# Reading a nanobody's interface with an acetyltransferase

The surface this nanobody covers belongs to a GCN5-related N-acetyltransferase from Cyanophyceae. It combines helices, a short stretch of strand and loops, with both oily and charged side chains.

Target sequence: MLQVTYKTNLDNVDWHQMKSVLRADAFDNGRSHAQLKKSFENSYATCIAYADNQIIGTARVLSDGVCNAYIVDVWTLTIYRRQGIARTMMQIILEKLKGQHVYLTQVASYLFTAQDRLMANS

Starting nanobody: QVQLQESGGGLVQPGGSLRLSCIASGRTLGILLMGWFRQVPGKERTFVSGIILMIANTYYVNSVKGRFTISRDRAKNTVYLQMNSLKPEDTAVYYCAALDIDDMEVYWGQGTQVTVSS

A model of the two together, with the target as the first chain:
């Protein structure tokens, strides 16, 4: 039975492992492990899903904490999809975003706002 | 894997009202957002309104604010679009859309015609 742990801090994150698993799952946009670390450290909120010590999901938020929040780097390792992992990460993250105008962006570049199309690339 | 069924379209006089419904069925566990788009023949599909199901945040294109209201019934996996003070410019095929966050796929309904005419 799959046991998934969700962490919202960045303590002891293996950034080399994150780079490797994102690249292997075709979710890599060319960032080095150091650039991934910087991206996550500069985020308003983060969630990383683990199966044992393996990173199997990410999500992070760009926000000033007041008005606009952009959810980015939403990813679940392909072999673990359709098990509610992304939904759980969103539950954790969305609790922190109450009162803000929320935008959803990702590798596929979808934005969902009053001016955006669900299928549009940015 | 997700099927969307719209209903509630029709013919109405200017100033009238219609209520659209969209029921999601199938593997709906990962649906995060639902919303409405509309399309006039010969033009691209454009955003009308959306809702984040978990937290009920709502979004509207400026031309419908104050006239249209989106809402949800989480128990029935259904969203509604209450359209009041309808204008001829609202005439279009209205499509329900849903974003499944687990596979990052957008699912569409078949569309329902709304016609506002004297």
């Amino acid at each position: 039975m799959l046991q998934v742990t969700y962490k919202t801090n960045l303590d002891n994150v293996d950034w080399h492992q994150m780079k490797s698993v994102l690249r292997a799952d075709a979710f890599d946009n060319g960032r080095s492990h150091a650039q991934l670390k910087k991206s996550f450290e500069n985020s308003y909120a983060t969630c990383i899903a683990y199966a044992d010590n393996q990173i199997i999901g990410t999500a992070r938020v760009l926000s000033d904490g007041v008005c606009n929040a952009y959810i980015v780097d939403v990813w679940t390792l392909t072999i673990y999809r359709r098990q509610g992992i992304a939904r759980t990460m969103m539950q954790i993250i969305l609790e922190k975003l109450k009162g803000q105008h929320v935008y959803l962006t990702q590798v596929a570049s979808y934005l969902f706002t009053a001016q955006d199309r669900l299928m549009a690339n940015s | 894997q997700v099927q969307l069924q719209e209903s509630g379209g029709g013919l109405v006089q200017p100033g009238g009202s219609l209520r659209l419904s969209c029921i999601a069925s199938g593997r709906t566990l990962g649906i995060l957002l639902m919303g409405w788009f509309r399309q006039v023949p010969g033009k691209e599909r454009t955003f009308v309104s959306g809702i984040i199901l978990m937290i009920a945040n709502t979004y509207y294109v400026n031309s419908v604010k104050g006239r249209f209201t989106i809402s949800r019934d989480r128990a029935k996996n259904t969203v509604y679009l209450q359209m009041n003070s309808l204008k001829p410019e609202d005439t279009a095929v209205y499509y329900c859309a849903a974003l499944d966050i687990d596979d990052m796929e957008v699912y569409w309904g078949q569309g329902t015609q709304v016609t506002v005419s004297s």

All structures and outcomes here are computed, with effects judged by comparing modelled interfaces rather than by measurement. Each candidate is compared with the baseline, the best design so far. Numbering is sequential along each chain, and residues are the nanobody's unless marked as the target's.

## 1. L29Q and M34V

Problem: What do L29Q and M34V do in CDR1, the first binding loop?

Solution: They are predicted to be harmless. Q29 stops packing against target R87 but keeps its backbone hydrogen bond there, and V34 loses only a faint contact with target F112. Neither original side chain seems essential.

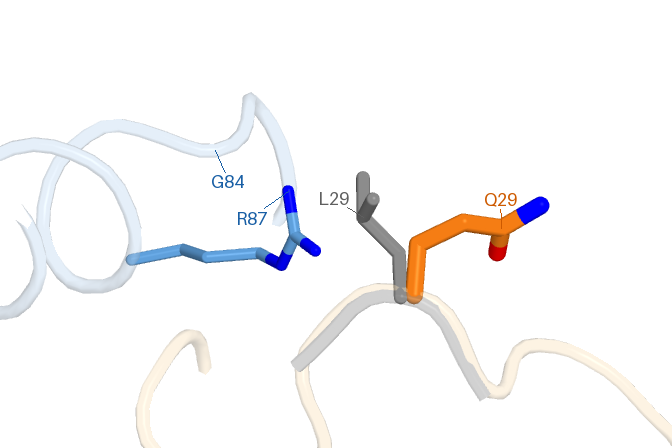
L29Q beside target G84 and R87, with the old side chain gray, the new one orange and target residues blue. Here and below, any dashes link polar atoms that lie close in one sampled model; the discussion ignores those that don't recur across predictions.

## 2. M54S, Y59S and I101A

Problem: Can the side chains shrink, with M54S and Y59S in CDR2 and I101A in CDR3?

Solution: Predicted affinity is lower, and the nanobody cannot be placed reliably. In the baseline, M54 lies against target R87, Q91 and L94, Y59 against target H101, and I101 against target V74 and A86. Smaller residues probably leave these surfaces uncovered.

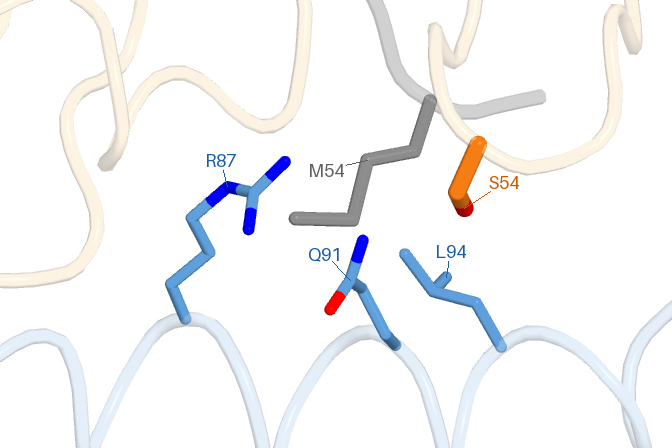
M54S near target R87, Q91 and L94.

## 3. L29D and D103N

Problem: What if CDR1 gains an acid through L29D while CDR3 loses one through D103N?

Solution: Predicted affinity is about unchanged. The pose shifts, the salt bridge from 103 to target R82 disappears, and the backbone bond from 29 to target R87 survives. That bridge appears dispensable in this setting.

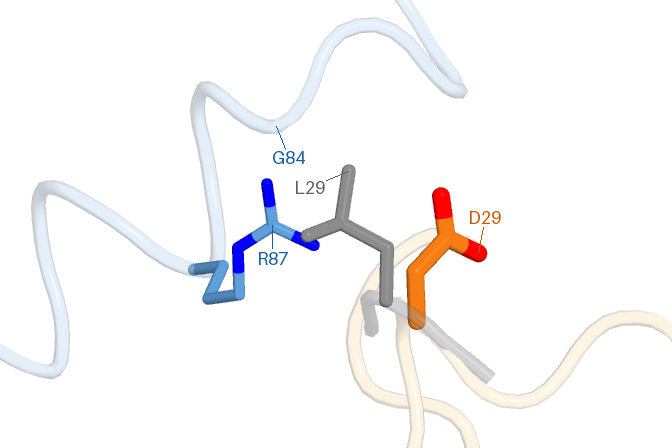
L29D beside target G84 and R87.

## 4. L32R and Y59L

Problem: How do L32R in CDR1 and Y59L in CDR2 fare?

Solution: They are expected to hurt, and the resulting pose is uncertain. L32 rests on target M90 and L104, an oily patch that probably suits arginine poorly. Leucine also lacks the hydroxyl with which Y59 can bond to the backbone of target V102.

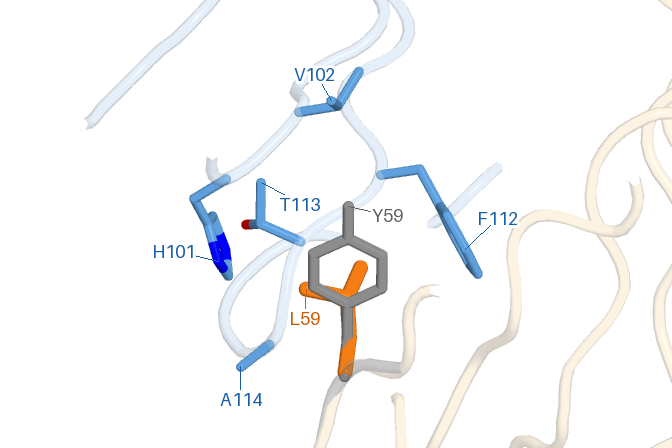
Y59L laid onto the baseline pose, near target H101, V102 and F112.

## 5. R27I, L29I and L32F

Problem: What follows from reworking CDR1 with R27I, L29I and L32F?

Solution: Predicted affinity is much higher, and this becomes the baseline. Replacing R27 removes a positive charge close to target R82. I29 now packs against target R82 and G84, while F32 covers target M90 and L94. Less repulsion and a closer fit plausibly both contribute, but no swap is tested alone.

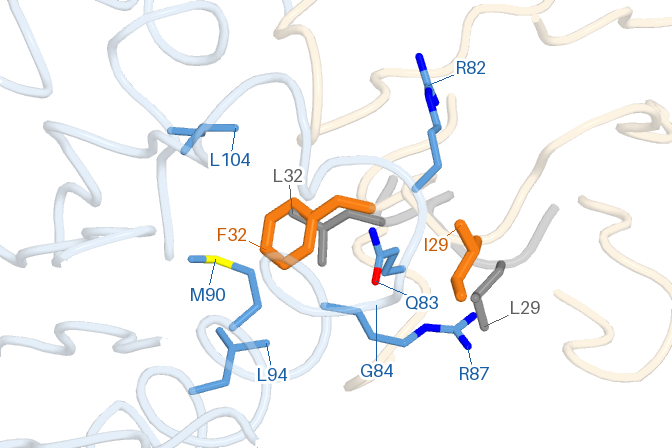
L29I and L32F among target R82, G84, R87, M90 and L94.

## 6. D100N, D103E and Y107Q

Problem: How does CDR3 respond to D100N, D103E and Y107Q?

Solution: The combination is predicted to be very harmful. E103 keeps a salt bridge to target R82, but neutral N100 loses the one D100 makes, and Q107 gives up a slight contact there. The missing charge at 100 is a likely contributor.

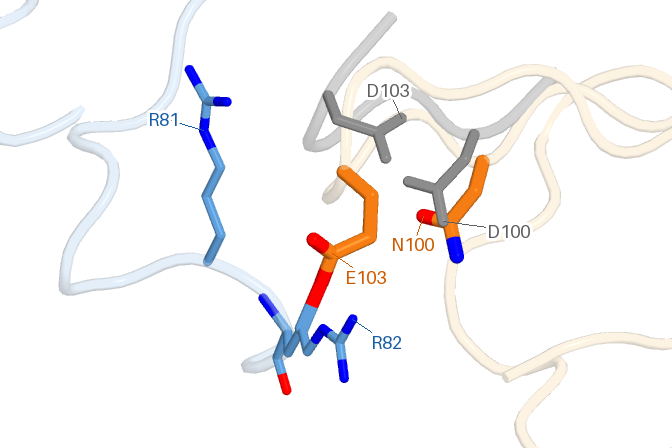
D103E and D100N near target R81 and R82.

## 7. I52S and Y59M

Problem: What happens to CDR2 with I52S and Y59M?

Solution: Predicted affinity falls sharply. S52 no longer packs against target V102, M59 loses the hydrogen bond to that residue's backbone, and the nanobody shifts. I55 picks up contact with the same valine, apparently without making up the loss.

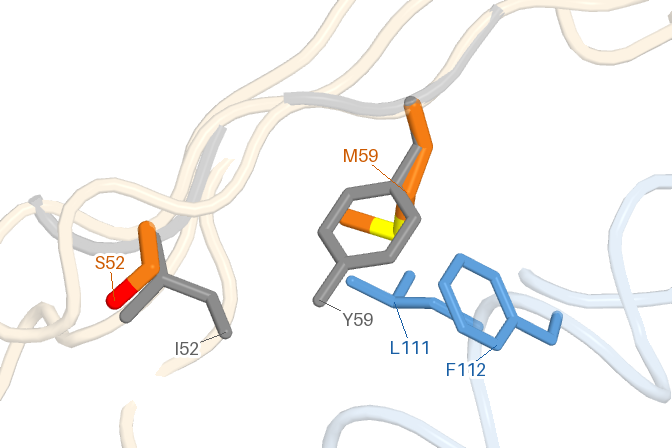
Y59M and I52S near target L111 and F112, with the old binder laid onto the new pose.

## 8. I27N, G30S and M104F

Problem: What comes of I27N and G30S in CDR1 with M104F in CDR3?

Solution: These swaps are expected to help, and all enter the baseline. N27 packs against target R82, which S30 just reaches. F104 keeps methionine's partners, target V74, L104 and Q106, perhaps filling the space better with its rigid ring. Elsewhere, D102 gains a hydrogen bond to target T76, and F37 and A97 meet target F112.

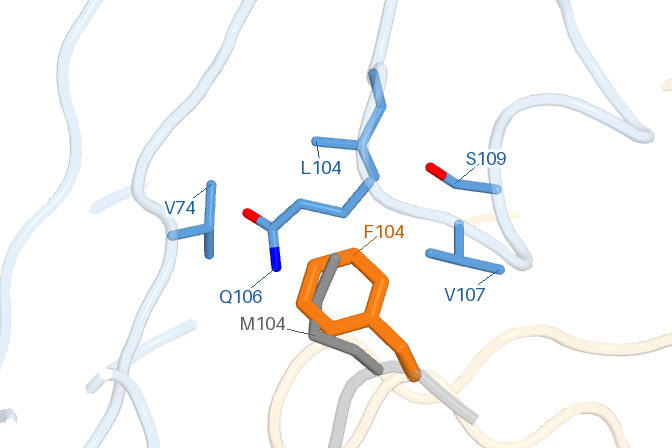
M104F beside target V74, L104 and Q106.

## 9. I101L and D103S

Problem: Does CDR3 tolerate I101L and D103S?

Solution: Predicted affinity drops. L101 keeps target A86 but trades target V74 and L104 for M90, while S103 loses the salt bridge to target R82. Since candidate 3 tolerates losing that bridge on an earlier baseline, leucine's different branching may share the blame.

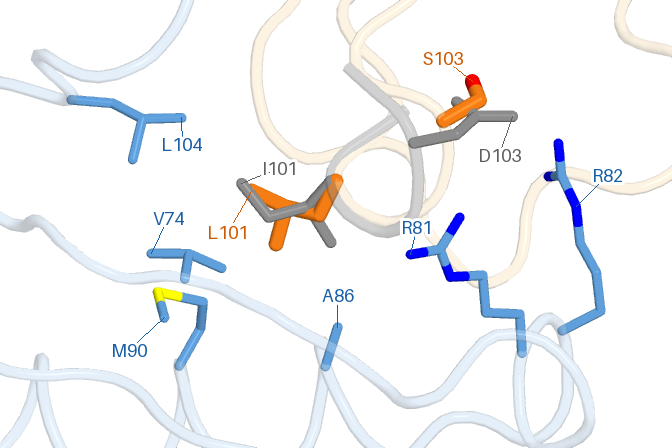
I101L and D103S near target V74, R82, A86 and M90.

## 10. S30G and I101V

Problem: What is the effect of trimming CDR1 with S30G and CDR3 with I101V?

Solution: The pair is predicted to be harmful. Valine, a carbon shorter than isoleucine, only grazes target V74, A86 and L104, suggesting an underfilled pocket. G30 loses its light contact with target R82, and the bond from D102 to target T76 goes too.

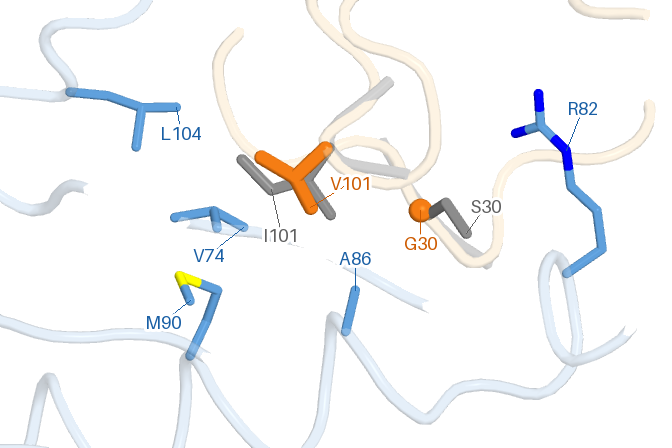
I101V and S30G near target V74, R82, A86 and L104.

## 11. I29L, S30G and F104M

Problem: What if I29L, S30G and F104M restore the starting residues at these positions?

Solution: Predicted affinity is far lower. L29 moves from target R82 toward Q83, N27 and G30 lose target R82, and D102 loses target T76. M104 keeps the same partners as F104, so the contacts do not reveal its share of the decline.

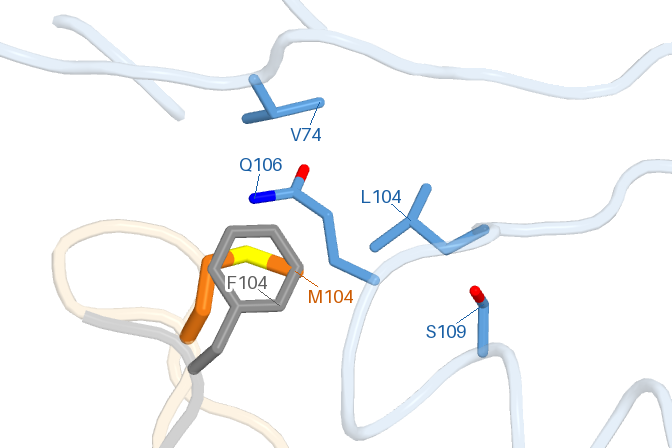
F104M beside target V74, L104 and Q106.

## 12. G50L, D102F and D103R

Problem: How do larger residues fare, with G50L in CDR2 and D102F and D103R in CDR3?

Solution: They are expected to hurt badly, and no dependable pose emerges. Phenylalanine cannot make the side-chain bonds from D102 to target T76 and the backbone of target R82. R103 presumably repels that same arginine. G50 has no steady target contact, leaving its role unclear.

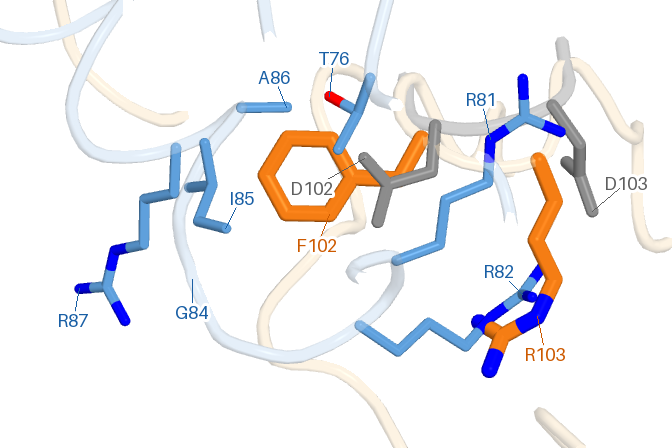
D102F and D103R laid onto the baseline pose, near target T76, R81 and R82.

## 13. S30D and F104L

Problem: What do S30D in CDR1 and F104L in CDR3 bring?

Solution: A large loss of affinity is predicted. Leucine at 104 only brushes target F27 and V74, the pose shifts, and N27 and I29 stop packing against target R82. D30 comes near target R82 and R87 without forming a salt bridge, so proximity to arginine seems insufficient.

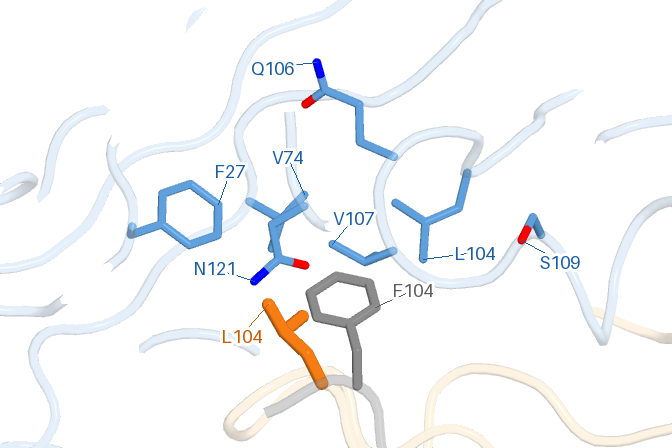
F104L near target F27, V74, L104 and Q106.

## 14. I52L and N57Q

Problem: Do the conservative CDR2 swaps I52L and N57Q matter?

Solution: They are predicted to be helpful, and both join the baseline. L52 keeps target V102 and adds target L94. Q57 packs against target H101 and V102 and hydrogen-bonds to the valine's backbone. Glutamine's extra carbon probably supplies reach that asparagine lacks.

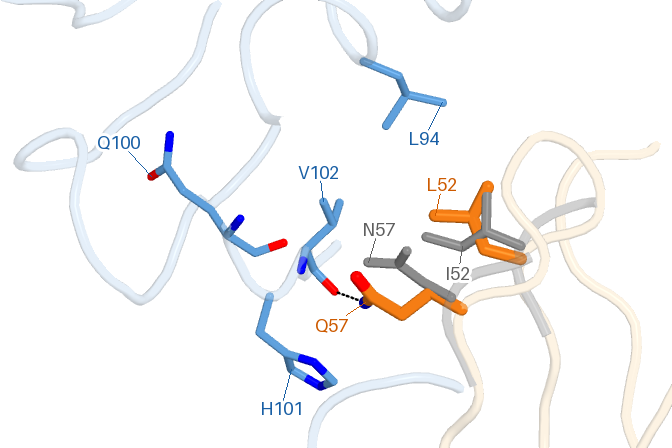
N57Q and I52L beside target L94, H101 and V102.

## 15. Q57L and Y59T

Problem: How does CDR2 take Q57L and Y59T?

Solution: Predicted affinity declines. Both positions lose their bonds to the backbone of target V102, and in a shifted pose L57 meets target M119 while T59 meets target L118. Leucine has no polar group and threonine is short, which may explain why neither holds the strand.

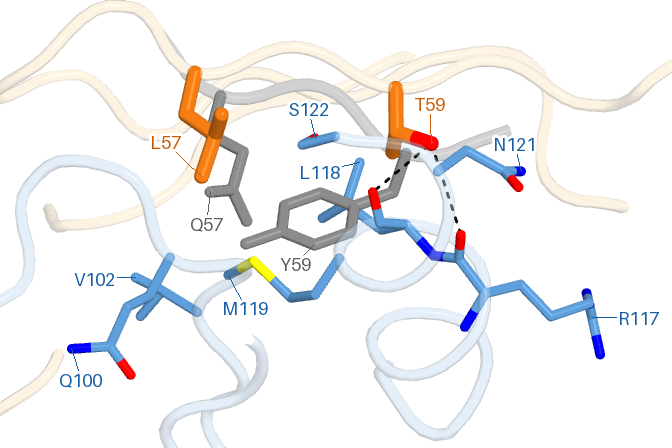
Q57L and Y59T near target V102, L118 and M119.

## 16. I29W, L33W and M54Y

Problem: What do the aromatic swaps I29W and L33W in CDR1 and M54Y in CDR2 achieve?

Solution: They are expected to hurt considerably. W33 gains target L111 and Y54 adds target R87, but the pose shifts and W29 loses the close packing against target R82 and G84. The rings may be too bulky for the earlier arrangement.

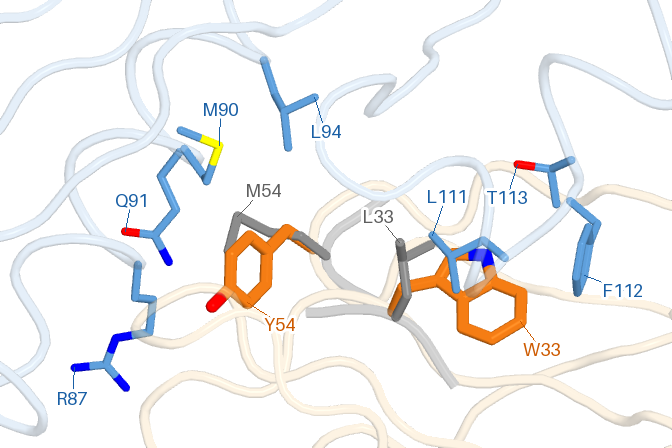
M54Y and L33W near target R87, M90, L94 and L111.

## 17. I55V and D103M

Problem: What results from I55V in CDR2 and D103M in CDR3?

Solution: Predicted affinity is much lower. V55 still packs against target L94, whereas M103 exchanges the salt bridge to target R82 for packing against target R81. I101 also loses target A86. The acid may matter more here than in candidate 3, though neither swap is isolated.

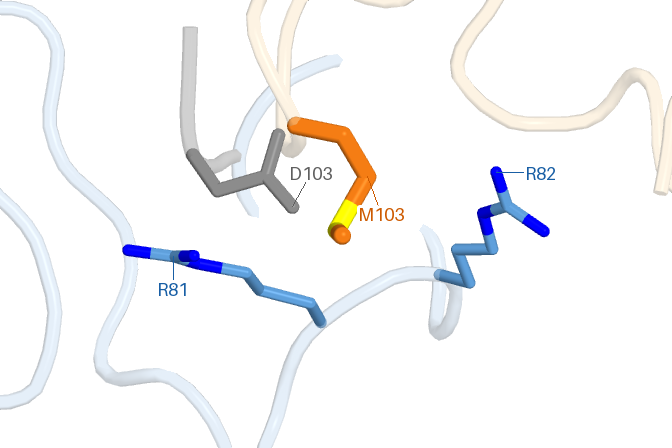
D103M beside target R81 and R82.

## 18. I29K, L52H and D100N

Problem: What happens with I29K, L52H and D100N, one in each binding loop?

Solution: The set is predicted to be very harmful, with no trustworthy pose. Judging from the baseline, K29 brings positive charge toward target R82 just as N100 removes a salt bridge to it. H52 also puts a polar ring against oily target L94 and V102.

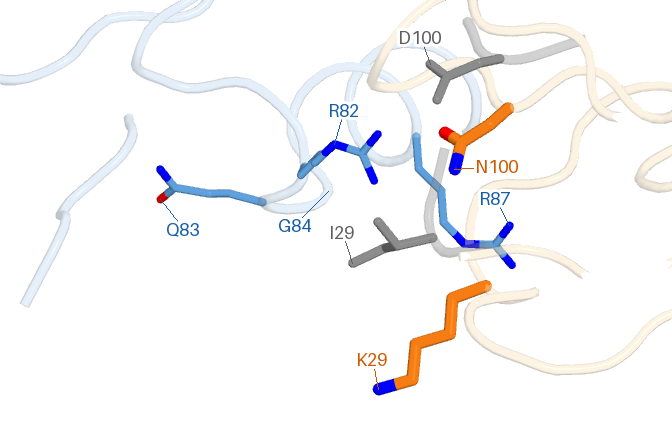
I29K and D100N near target R82, G84 and R87.

## What the predictions favor

The best design is candidate 14, which differs from the start by R27N, L29I, G30S, L32F, I52L, N57Q and M104F. Its predicted affinity is far higher, and its interface is modelled with confidence.

Final nanobody: QVQLQESGGGLVQPGGSLRLSCIASGNTISIFLMGWFRQVPGKERTFVSGILLMIAQTYYVNSVKGRFTISRDRAKNTVYLQMNSLKPEDTAVYYCAALDIDDFEVYWGQGTQVTVSS

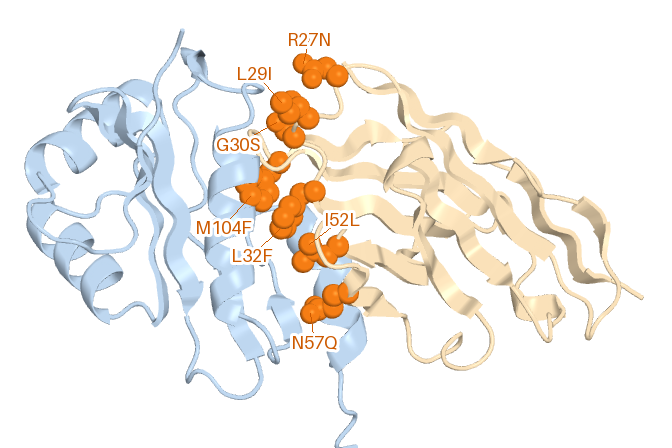
The whole final complex, with the target pale blue, the binder pale orange and side chains that differ from the start as orange spheres.

Around target R82, the predictions favor acids at 100 and 103, with D102 bonding to the neighbouring loop residues and neutral N27, I29 and S30 alongside. On the oily surface, they favor well-fitted hydrophobic side chains: F32, L52, M54 and I55 around target M90 and L94, I101 and F104 at target V74, and F37, F47 and L99 on target F112. At the strand, they favor Q57 and Y59, long polar residues that reach the backbone of target V102.

Because the swaps come in groups, each preference is an inference. Together, the predictions argue against positive charge near target R82, polar residues on the oily patch, shorter side chains at 59 and 101, and adding several bulky rings at once.